Interviewer: The starting design is a 124-residue nanobody against an FHA domain-containing protein from Salmoninae.

Target: DDIFHGRSQPWGKLVKVDSQSEVLLVNRECTVGRRKGCDLSFPANKLVSGDHCKIVQDKSSGLVWLEDTSTNGTVINMSKLVKKQIHMLQNGDVIYFVYRKNEPEQSTFFFLF

Nanobody: QVQLVESGGGLVQAGDSLRLACAASGITGRIIMMGWFRQAPGKEREYIARIIWFGGIGYYADSVKGRYTISRDNAKNTAYLQMNSLKPEDTANYYCAASIIIRDGSDRFVEFYWGQGTQVTVSS

Predicted starting complex, target first:
């Protein structure tokens, strides 16, 4: 990861809807999944795929998107993301990694620039 | 059982203002987000605005930005859509929608809910 003179500026954040805890988005990619190696990891949540999705910023264009690789899809706002598709993220999007299933840990986040 | 009820629709003149309300009842958990969509005859349903419940921050489609304001009353579980400078092309059936965490004992999950709609007609 590229850290210039100890300065690494987030380009966005994920805010957990029930606890308000934050995950800062600093690197080009933020990996999300059950696997412990993911940047945002849910190792105890079996409803989250091992490699569920990633959130990517293209520095040259400034565009941000979510690339889904999950078994059941990732839901954004009030629509369902189809598996293996890309969704261009907007400020204030709400991301549901698990939808309509009981889960051991809440996995719904706001995406903010 | 969660229920969303819209109110405040009606017939108005171009340039007028109108305030829609969407009241949610039967909630056993937490509202994540409420929003408004509209559907004019012969057209697909169009996203208008949404409000993130925690913090109360609104987001808007370009077609209504600057004219509409979304807000909420947390105590009443109600979202409001203030529509100013109405145009005939704003004529549509306006639907409220909500994303809500439902709690059932130790279980919780997210559901989406839709209202039945309220008609707004803007005459020239």
């Amino acid at each position: 990861d590229d850290i210039f003179h100890g300065r690494s500026q987030p380009w966005g954040k994920l805010v957990k809807v029930d606890s308000q805890s934050e995950v800062l988005l600093v690197n080009r990619e933020c990996t999300v999944g059950r696997r412990k190696g993911c940047d945002l990891s849910f190792p105890a949540n079996k409803l989250v795929s091992g490699d569920h999705c990633k959130i990517v910023q293209d520095k040259s264009s400034g565009l941000v998107w979510l690339e889904d690789t999950s078994t059941n899809g990732t839901v954004i706002n009030m629509s369902k993301l189809v598996k293996k598709q890309i969704h261009m993220l907007q400020n204030g999007d709400v991301i549901y990694f698990v939808y309509r299933k009981n889960e051991p840990e809440q996995s719904t986040f706001f995406f903010l620039f | 059982q969660v229920q969303l009820v819209e109110s405040g629709g009606g017939l108005v003149q171009a340039g007028d203002s109108l305030r829609l309300a969407c009241a949610a009842s039967g909630i056993t958990g937490r509202i994540i987000m409420m929003g408004w969509f509209r559907q004019a005859p012969g057209k697909e349903r169009e996203y208008i605005a949404r409000i993130i419940w925690f913090g109360g921050i609104g987001y808007y489609a370009d077609s209504v930005k600057g004219r509409y304001t979304i807000s909420r009353d947390n105590a009443k579980n109600t979202a409001y859509l203030q529509m100013n400078s109405l145009k005939p092309e704003d004529t549509a059936n306006y639907y409220c929608a909500a994303s809500i965490i439902i709690r059932d004992g130790s279980d919780r999950f997210v559901e989406f809910y839709w209202g039945q709609g309220t008609q707004v007609t803007v005459s020239s």

How does it sit?

Designer: Every structure and binding effect here is a computed prediction, not a measurement. Numbering is sequential along each chain, not by antibody convention. Binder M33, F37, A97 and F112 gather around target M78, while binder S99 hydrogen-bonds to target Y96. Salt bridges join binder R50 to target D93 and binder R108 to target D18. This design is our reference until a variant beats it.

Interviewer: How should a binder variant with I52F and D107G rank?

Designer: Below the reference in predicted binding. In the reference, I52 in CDR2 rests against target F110, and D107 in CDR3 hydrogen-bonds to target N102. The variant cannot be placed reliably, so crowding by phenylalanine or loosening by glycine is only a guess.

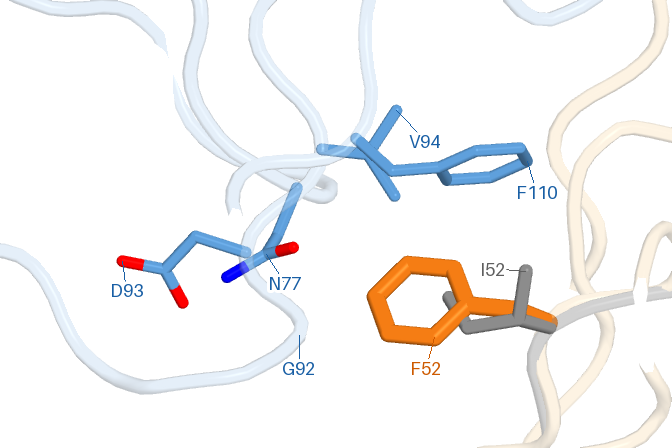
I52F overlaid on the earlier pose, with the old side chain gray, the new one orange, and target residues including V94 and F110 blue. Throughout, dashed lines are the polar contacts of just the one model drawn; the text follows the consensus of the predictions, so the two can differ.

Interviewer: Do I57S and R108K improve the fit?

Designer: Yes, predicted binding improves, making this the reference. Position 57 has no stable target contact either way. K108 trades arginine's salt bridge to target D18 for a backbone hydrogen bond with target E105, and binder I101 settles against D18. These contacts don't clearly explain the gain.

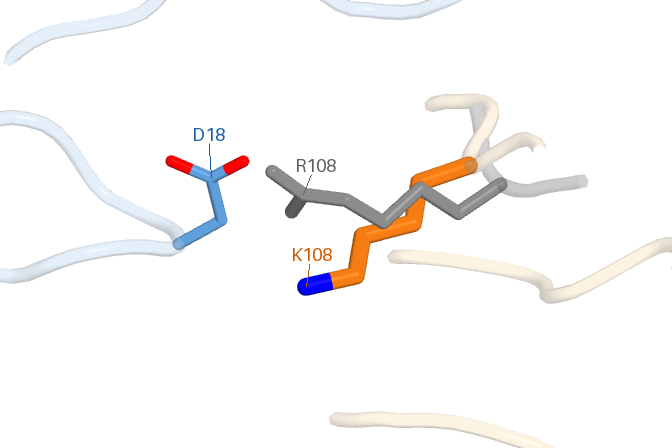
R108K beside target D18, with the old binder overlaid on the new pose.

Interviewer: What do I52L and F109Y do to affinity?

Designer: They are predicted to reduce it. Position 52 loses target F110. In CDR3, F109 lies along target N102, E103 and P104, whereas tyrosine only grazes target R100. The binder shifts, and its M33 and R50 stop packing against target N77. Either change could be responsible.

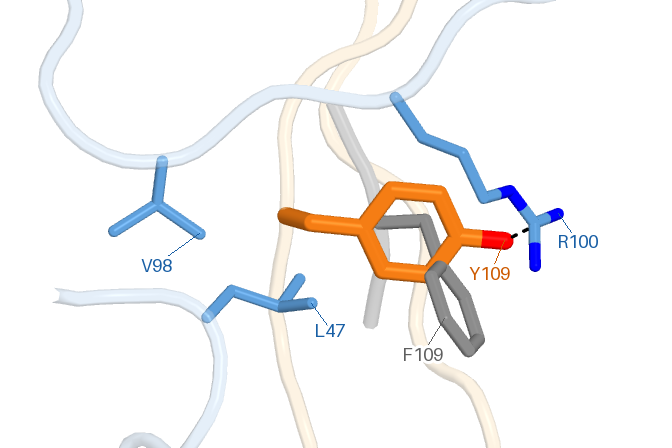
F109Y near target V98 and R100, with the old binder overlaid on the new pose.

Interviewer: Assume I52L comes with M33E. Is binding predicted to drop?

Designer: No, it's predicted to rise, and both changes carry forward. In CDR1, E33 keeps methionine's packing against target M78 and V94 and adds a hydrogen bond to target Y96. Position 52 moves from target F110 to target L112. Glutamate plausibly suits a greasy patch bordered by a tyrosine hydroxyl, though its effect isn't isolated.

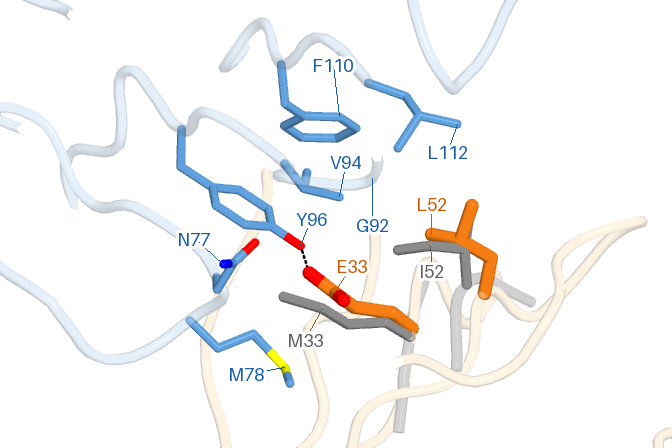
M33E and I52L among target M78, V94, Y96, F110 and L112.

Interviewer: What is the expected outcome of K108R with F109Y?

Designer: Likely comparable to the reference, which stays. K108 only brushes the target, while arginine restores the salt bridge to target D18. Position 109 swaps target K101 and P104 for target N102. The effects may cancel, or both may be small.

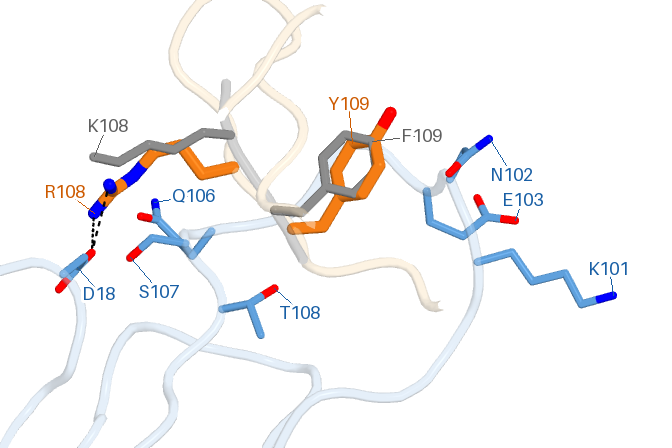
K108R and F109Y near target D18, K101 and N102.

Interviewer: Where does R50Q with F109P rank?

Designer: Far below the reference in the predictions, with no dependable pose. R50 in CDR2 hydrogen-bonds to target N77 and the backbone of target G92, and F109 lies against target K101 and P104. Glutamine is shorter and uncharged, while proline removes the aromatic ring and constrains the backbone, so both contact sites may suffer.

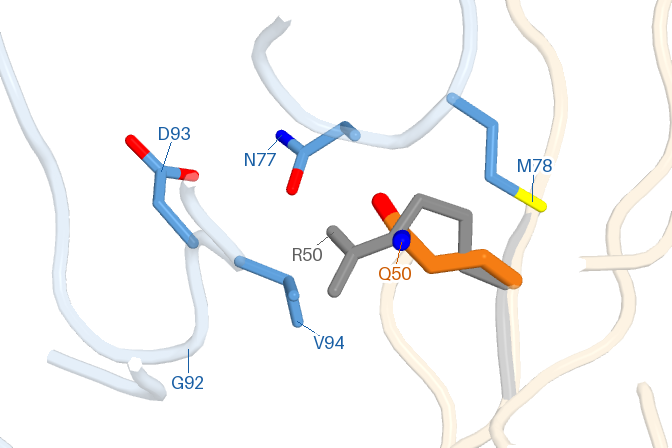
R50Q overlaid on the earlier pose, near target N77, G92 and D93.

Interviewer: Do Y59Q and A97L improve complementarity?

Designer: No, modelled binding worsens. Y59 in CDR2 covers target N91 and G92, which glutamine hardly reaches. L97 still meets target M78, as alanine does, but the pose shifts and binder S99 loses that methionine. The missing ring or the added bulk could be the cause.

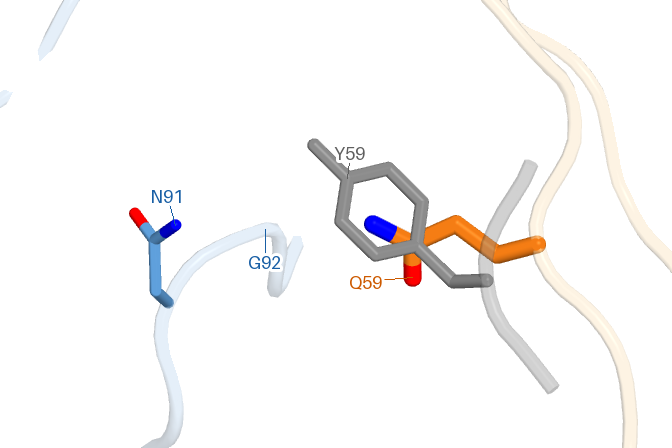
Y59Q beside target N91 and G92.

Interviewer: How do R30I and K108R affect affinity?

Designer: They leave predicted affinity about the same, so neither is kept. Isoleucine gives up the packing of R30, in CDR1, against target D18, while R108 forms a salt bridge to that same aspartate. One contact may compensate for the other.

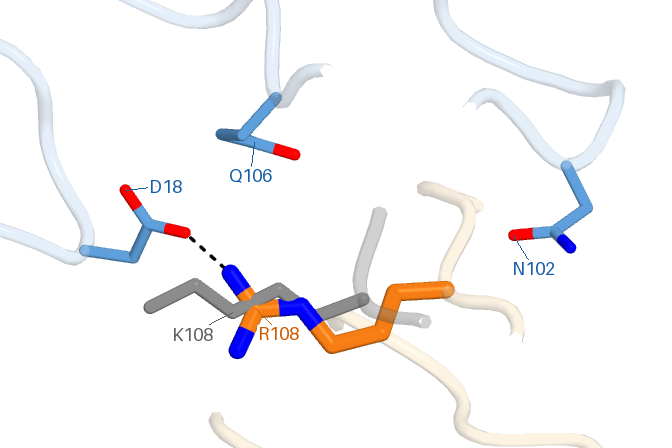
K108R with target D18, N102 and Q106.

Interviewer: Suppose E33M and I101L are introduced. Does predicted binding drop?

Designer: Yes, it's predicted to drop sharply, and no trustworthy pose emerges. Methionine cannot reproduce glutamate's hydrogen bond to target Y96. I101 only skims target F110, which makes position 33 the tempting explanation, but leucine could also reshape CDR3.

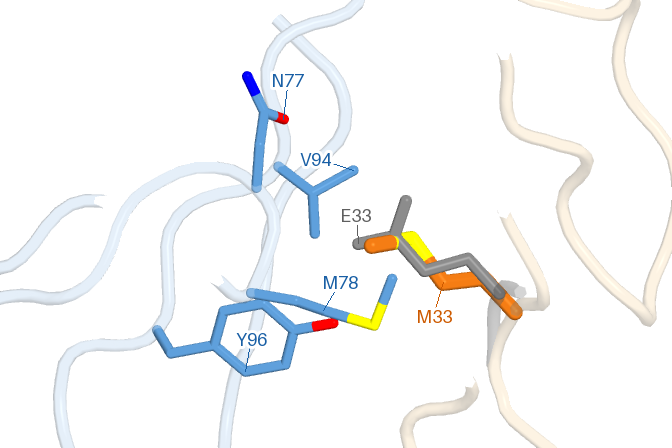
E33M among target N77, M78, V94 and Y96.

Interviewer: What should we expect from E33K with A97G?

Designer: Binding is likely much impaired, and the binder's placement is uncertain. Lysine reverses the charge beside target M78 and V94 and cannot accept a hydrogen bond from target Y96. Glycine removes the methyl group that touches target M78. Both could weaken the same patch.

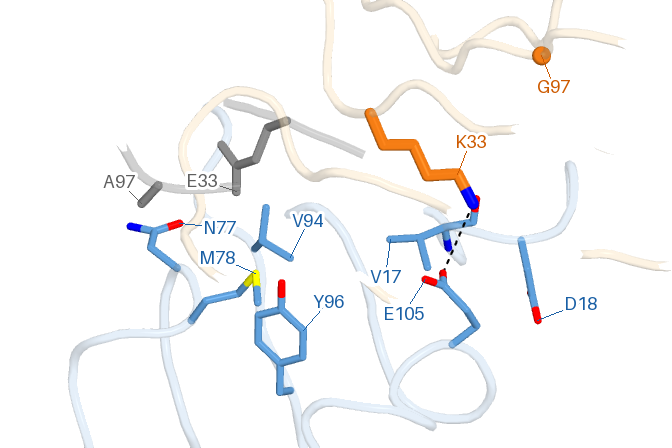
E33K and A97G with target M78, V94 and Y96.

Interviewer: How does the E111K and F112D variant rank?

Designer: Far below the reference in computed binding, without a reliable pose. In the reference's CDR3, E111 lies against target K101, and F112 nestles among target V75, M78 and Y96. Lysine would put like charges together, and aspartate would bring charge into a largely hydrophobic site, both probably costly.

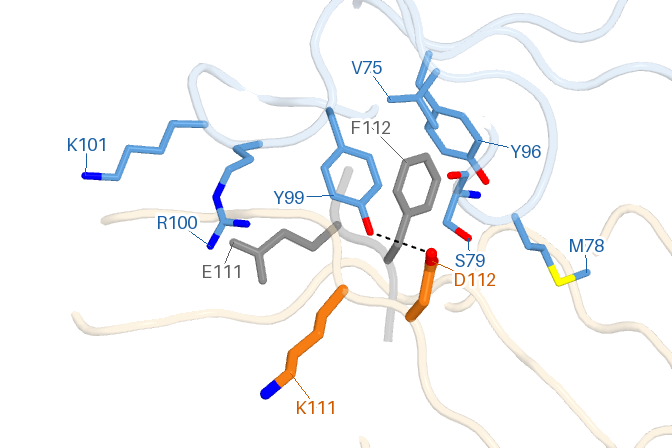
E111K and F112D near target V75, M78, Y96 and K101.

Interviewer: Do A98Y and F112V make a better interface?

Designer: No, predicted binding is far worse. Position 98 makes only glancing contact with target M78 as either residue. V112 touches target M78 and Y99 but loses target V75 and Y96. Valine may be too small for this site, although the added tyrosine could contribute.

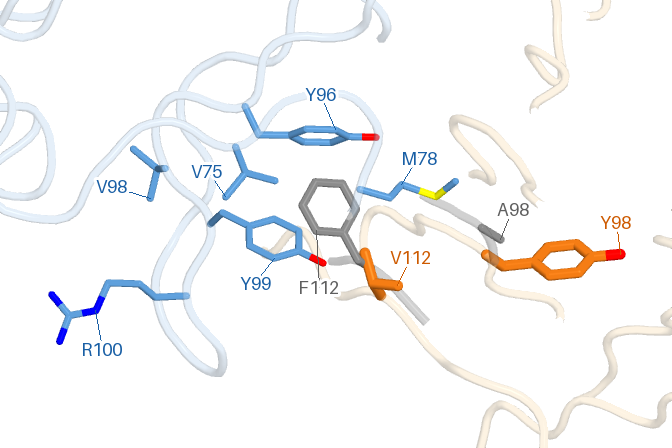
A98Y and F112V near target V75, M78, Y96 and Y99.

Interviewer: What do D104R and K108R do to affinity?

Designer: They raise predicted affinity, giving a new reference. D104 in CDR3 has no lasting contact, whereas R104 hydrogen-bonds to target N102. R108 regains the salt bridge to target D18 and forms a backbone hydrogen bond with target E105. Binder R30 and F112 also gain hydrogen bonds. The earlier K108R variants come out level, which suggests a role for R104, but each includes another change.

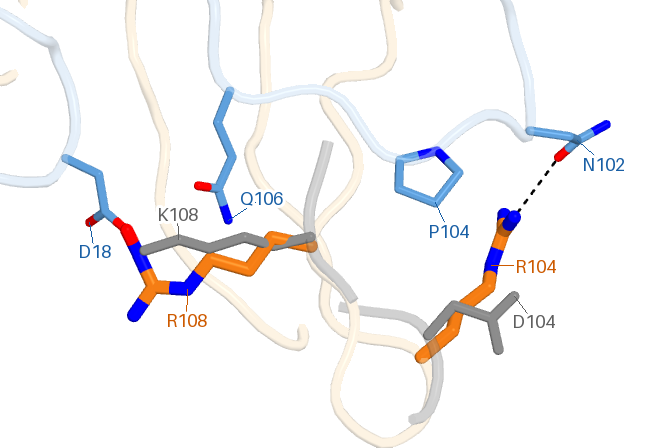
D104R and K108R with target D18, N102, P104 and Q106.

Interviewer: Assume R30H and S99Y go in. Is binding expected to fall?

Designer: Yes, a steep fall is predicted, with no convincing pose. R30 hydrogen-bonds to the backbone of target V17 and D18, which histidine may not reach. Binder S99 fits against target M78 and Y96, hydrogen-bonding to the latter, and tyrosine may overfill that space.

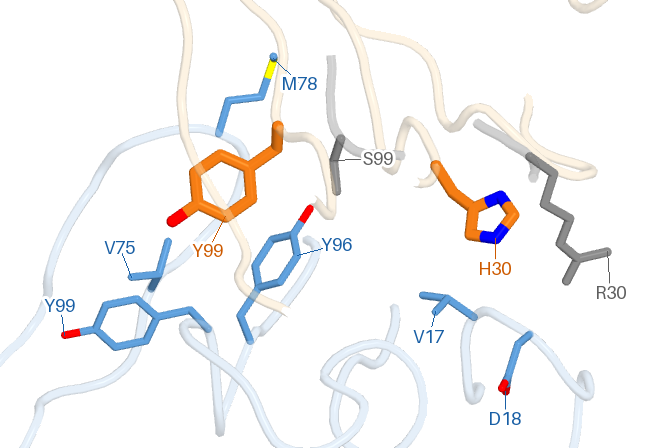
R30H and S99Y near target V17, D18, M78 and Y96.

Interviewer: What is the expected result of I101L with F112L?

Designer: Likely far weaker binding than the reference. Position 101 touches target D18 either way. Leucine at 112 keeps target M78 and Y99 but, like valine, loses target V75 and Y96. That repeated loss suggests the ring matters, though I101L also appears in two poorly ranked variants.

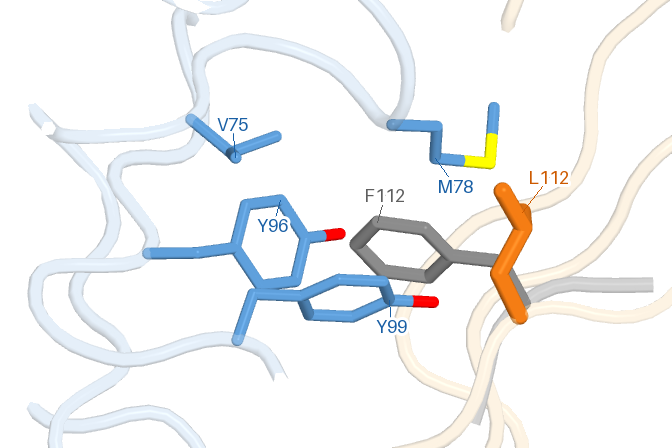
F112L among target V75, M78, Y96 and Y99.

Interviewer: Where does R50A with Y59K stand?

Designer: Below the reference in predicted binding. Alanine loses R50's hydrogen bonds to target N77 and G92 and its salt bridge to target D93. K59 keeps target G92 but loses target N91. A nearby lysine apparently cannot stand in for arginine's network.

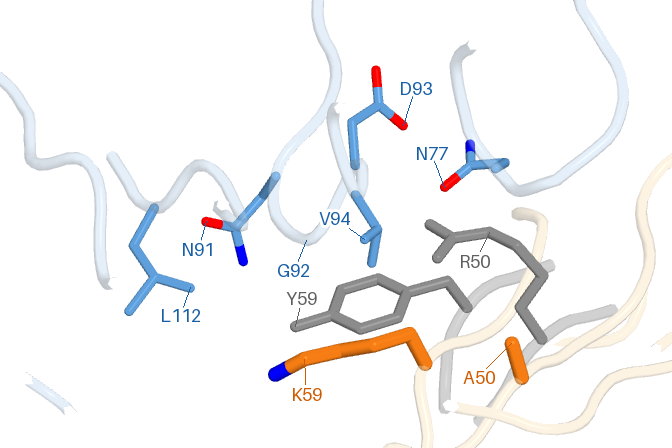
R50A and Y59K near target N77, N91, G92 and D93.

Interviewer: Which design comes out best overall?

Designer: The one carrying M33E, I52L, I57S and D104R, with position 108 back to arginine. It is predicted to bind far better than the start, with moderate confidence in its interface.

Its sequence is: QVQLVESGGGLVQAGDSLRLACAASGITGRIIEMGWFRQAPGKEREYIARILWFGGSGYYADSVKGRYTISRDNAKNTAYLQMNSLKPEDTANYYCAASIIIRRGSDRFVEFYWGQGTQVTVSS

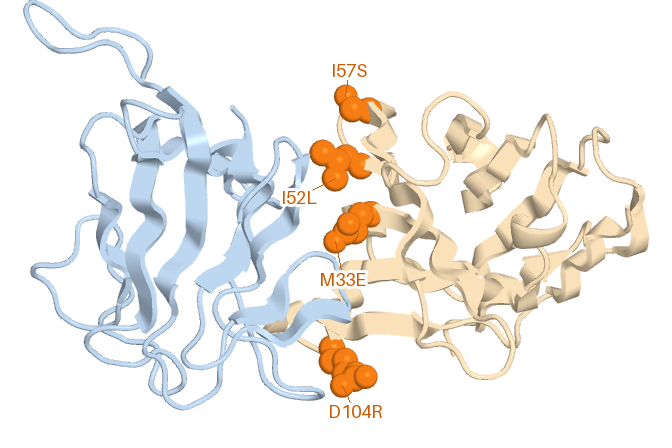
The final complex, with the target pale blue, the binder pale orange and side chains that differ from the start as orange spheres.

Interviewer: What does this target want from a binder?

Designer: The changes all come in pairs, so individual preferences are inferences. Around target V75, M78, V94 and Y96, the predictions favor a binder with phenylalanine at 112, glutamate at 33 to pack and hydrogen-bond, and small side chains, alanine at 97 and serine at 99.

Around that patch, they favor long hydrogen-bond donors: binder R50 facing target N77, G92 and D93, binder R104 facing target N102 and, less decisively, binder R30 and R108 facing target D18. Binder Y59 and F109 lay rings against target loops, and binder L52 supplies aliphatic packing against target F110.

They disfavor variants that shrink or charge binder position 112, put lysine at 33, add bulk at 97 or 99, or remove the arginine at 50.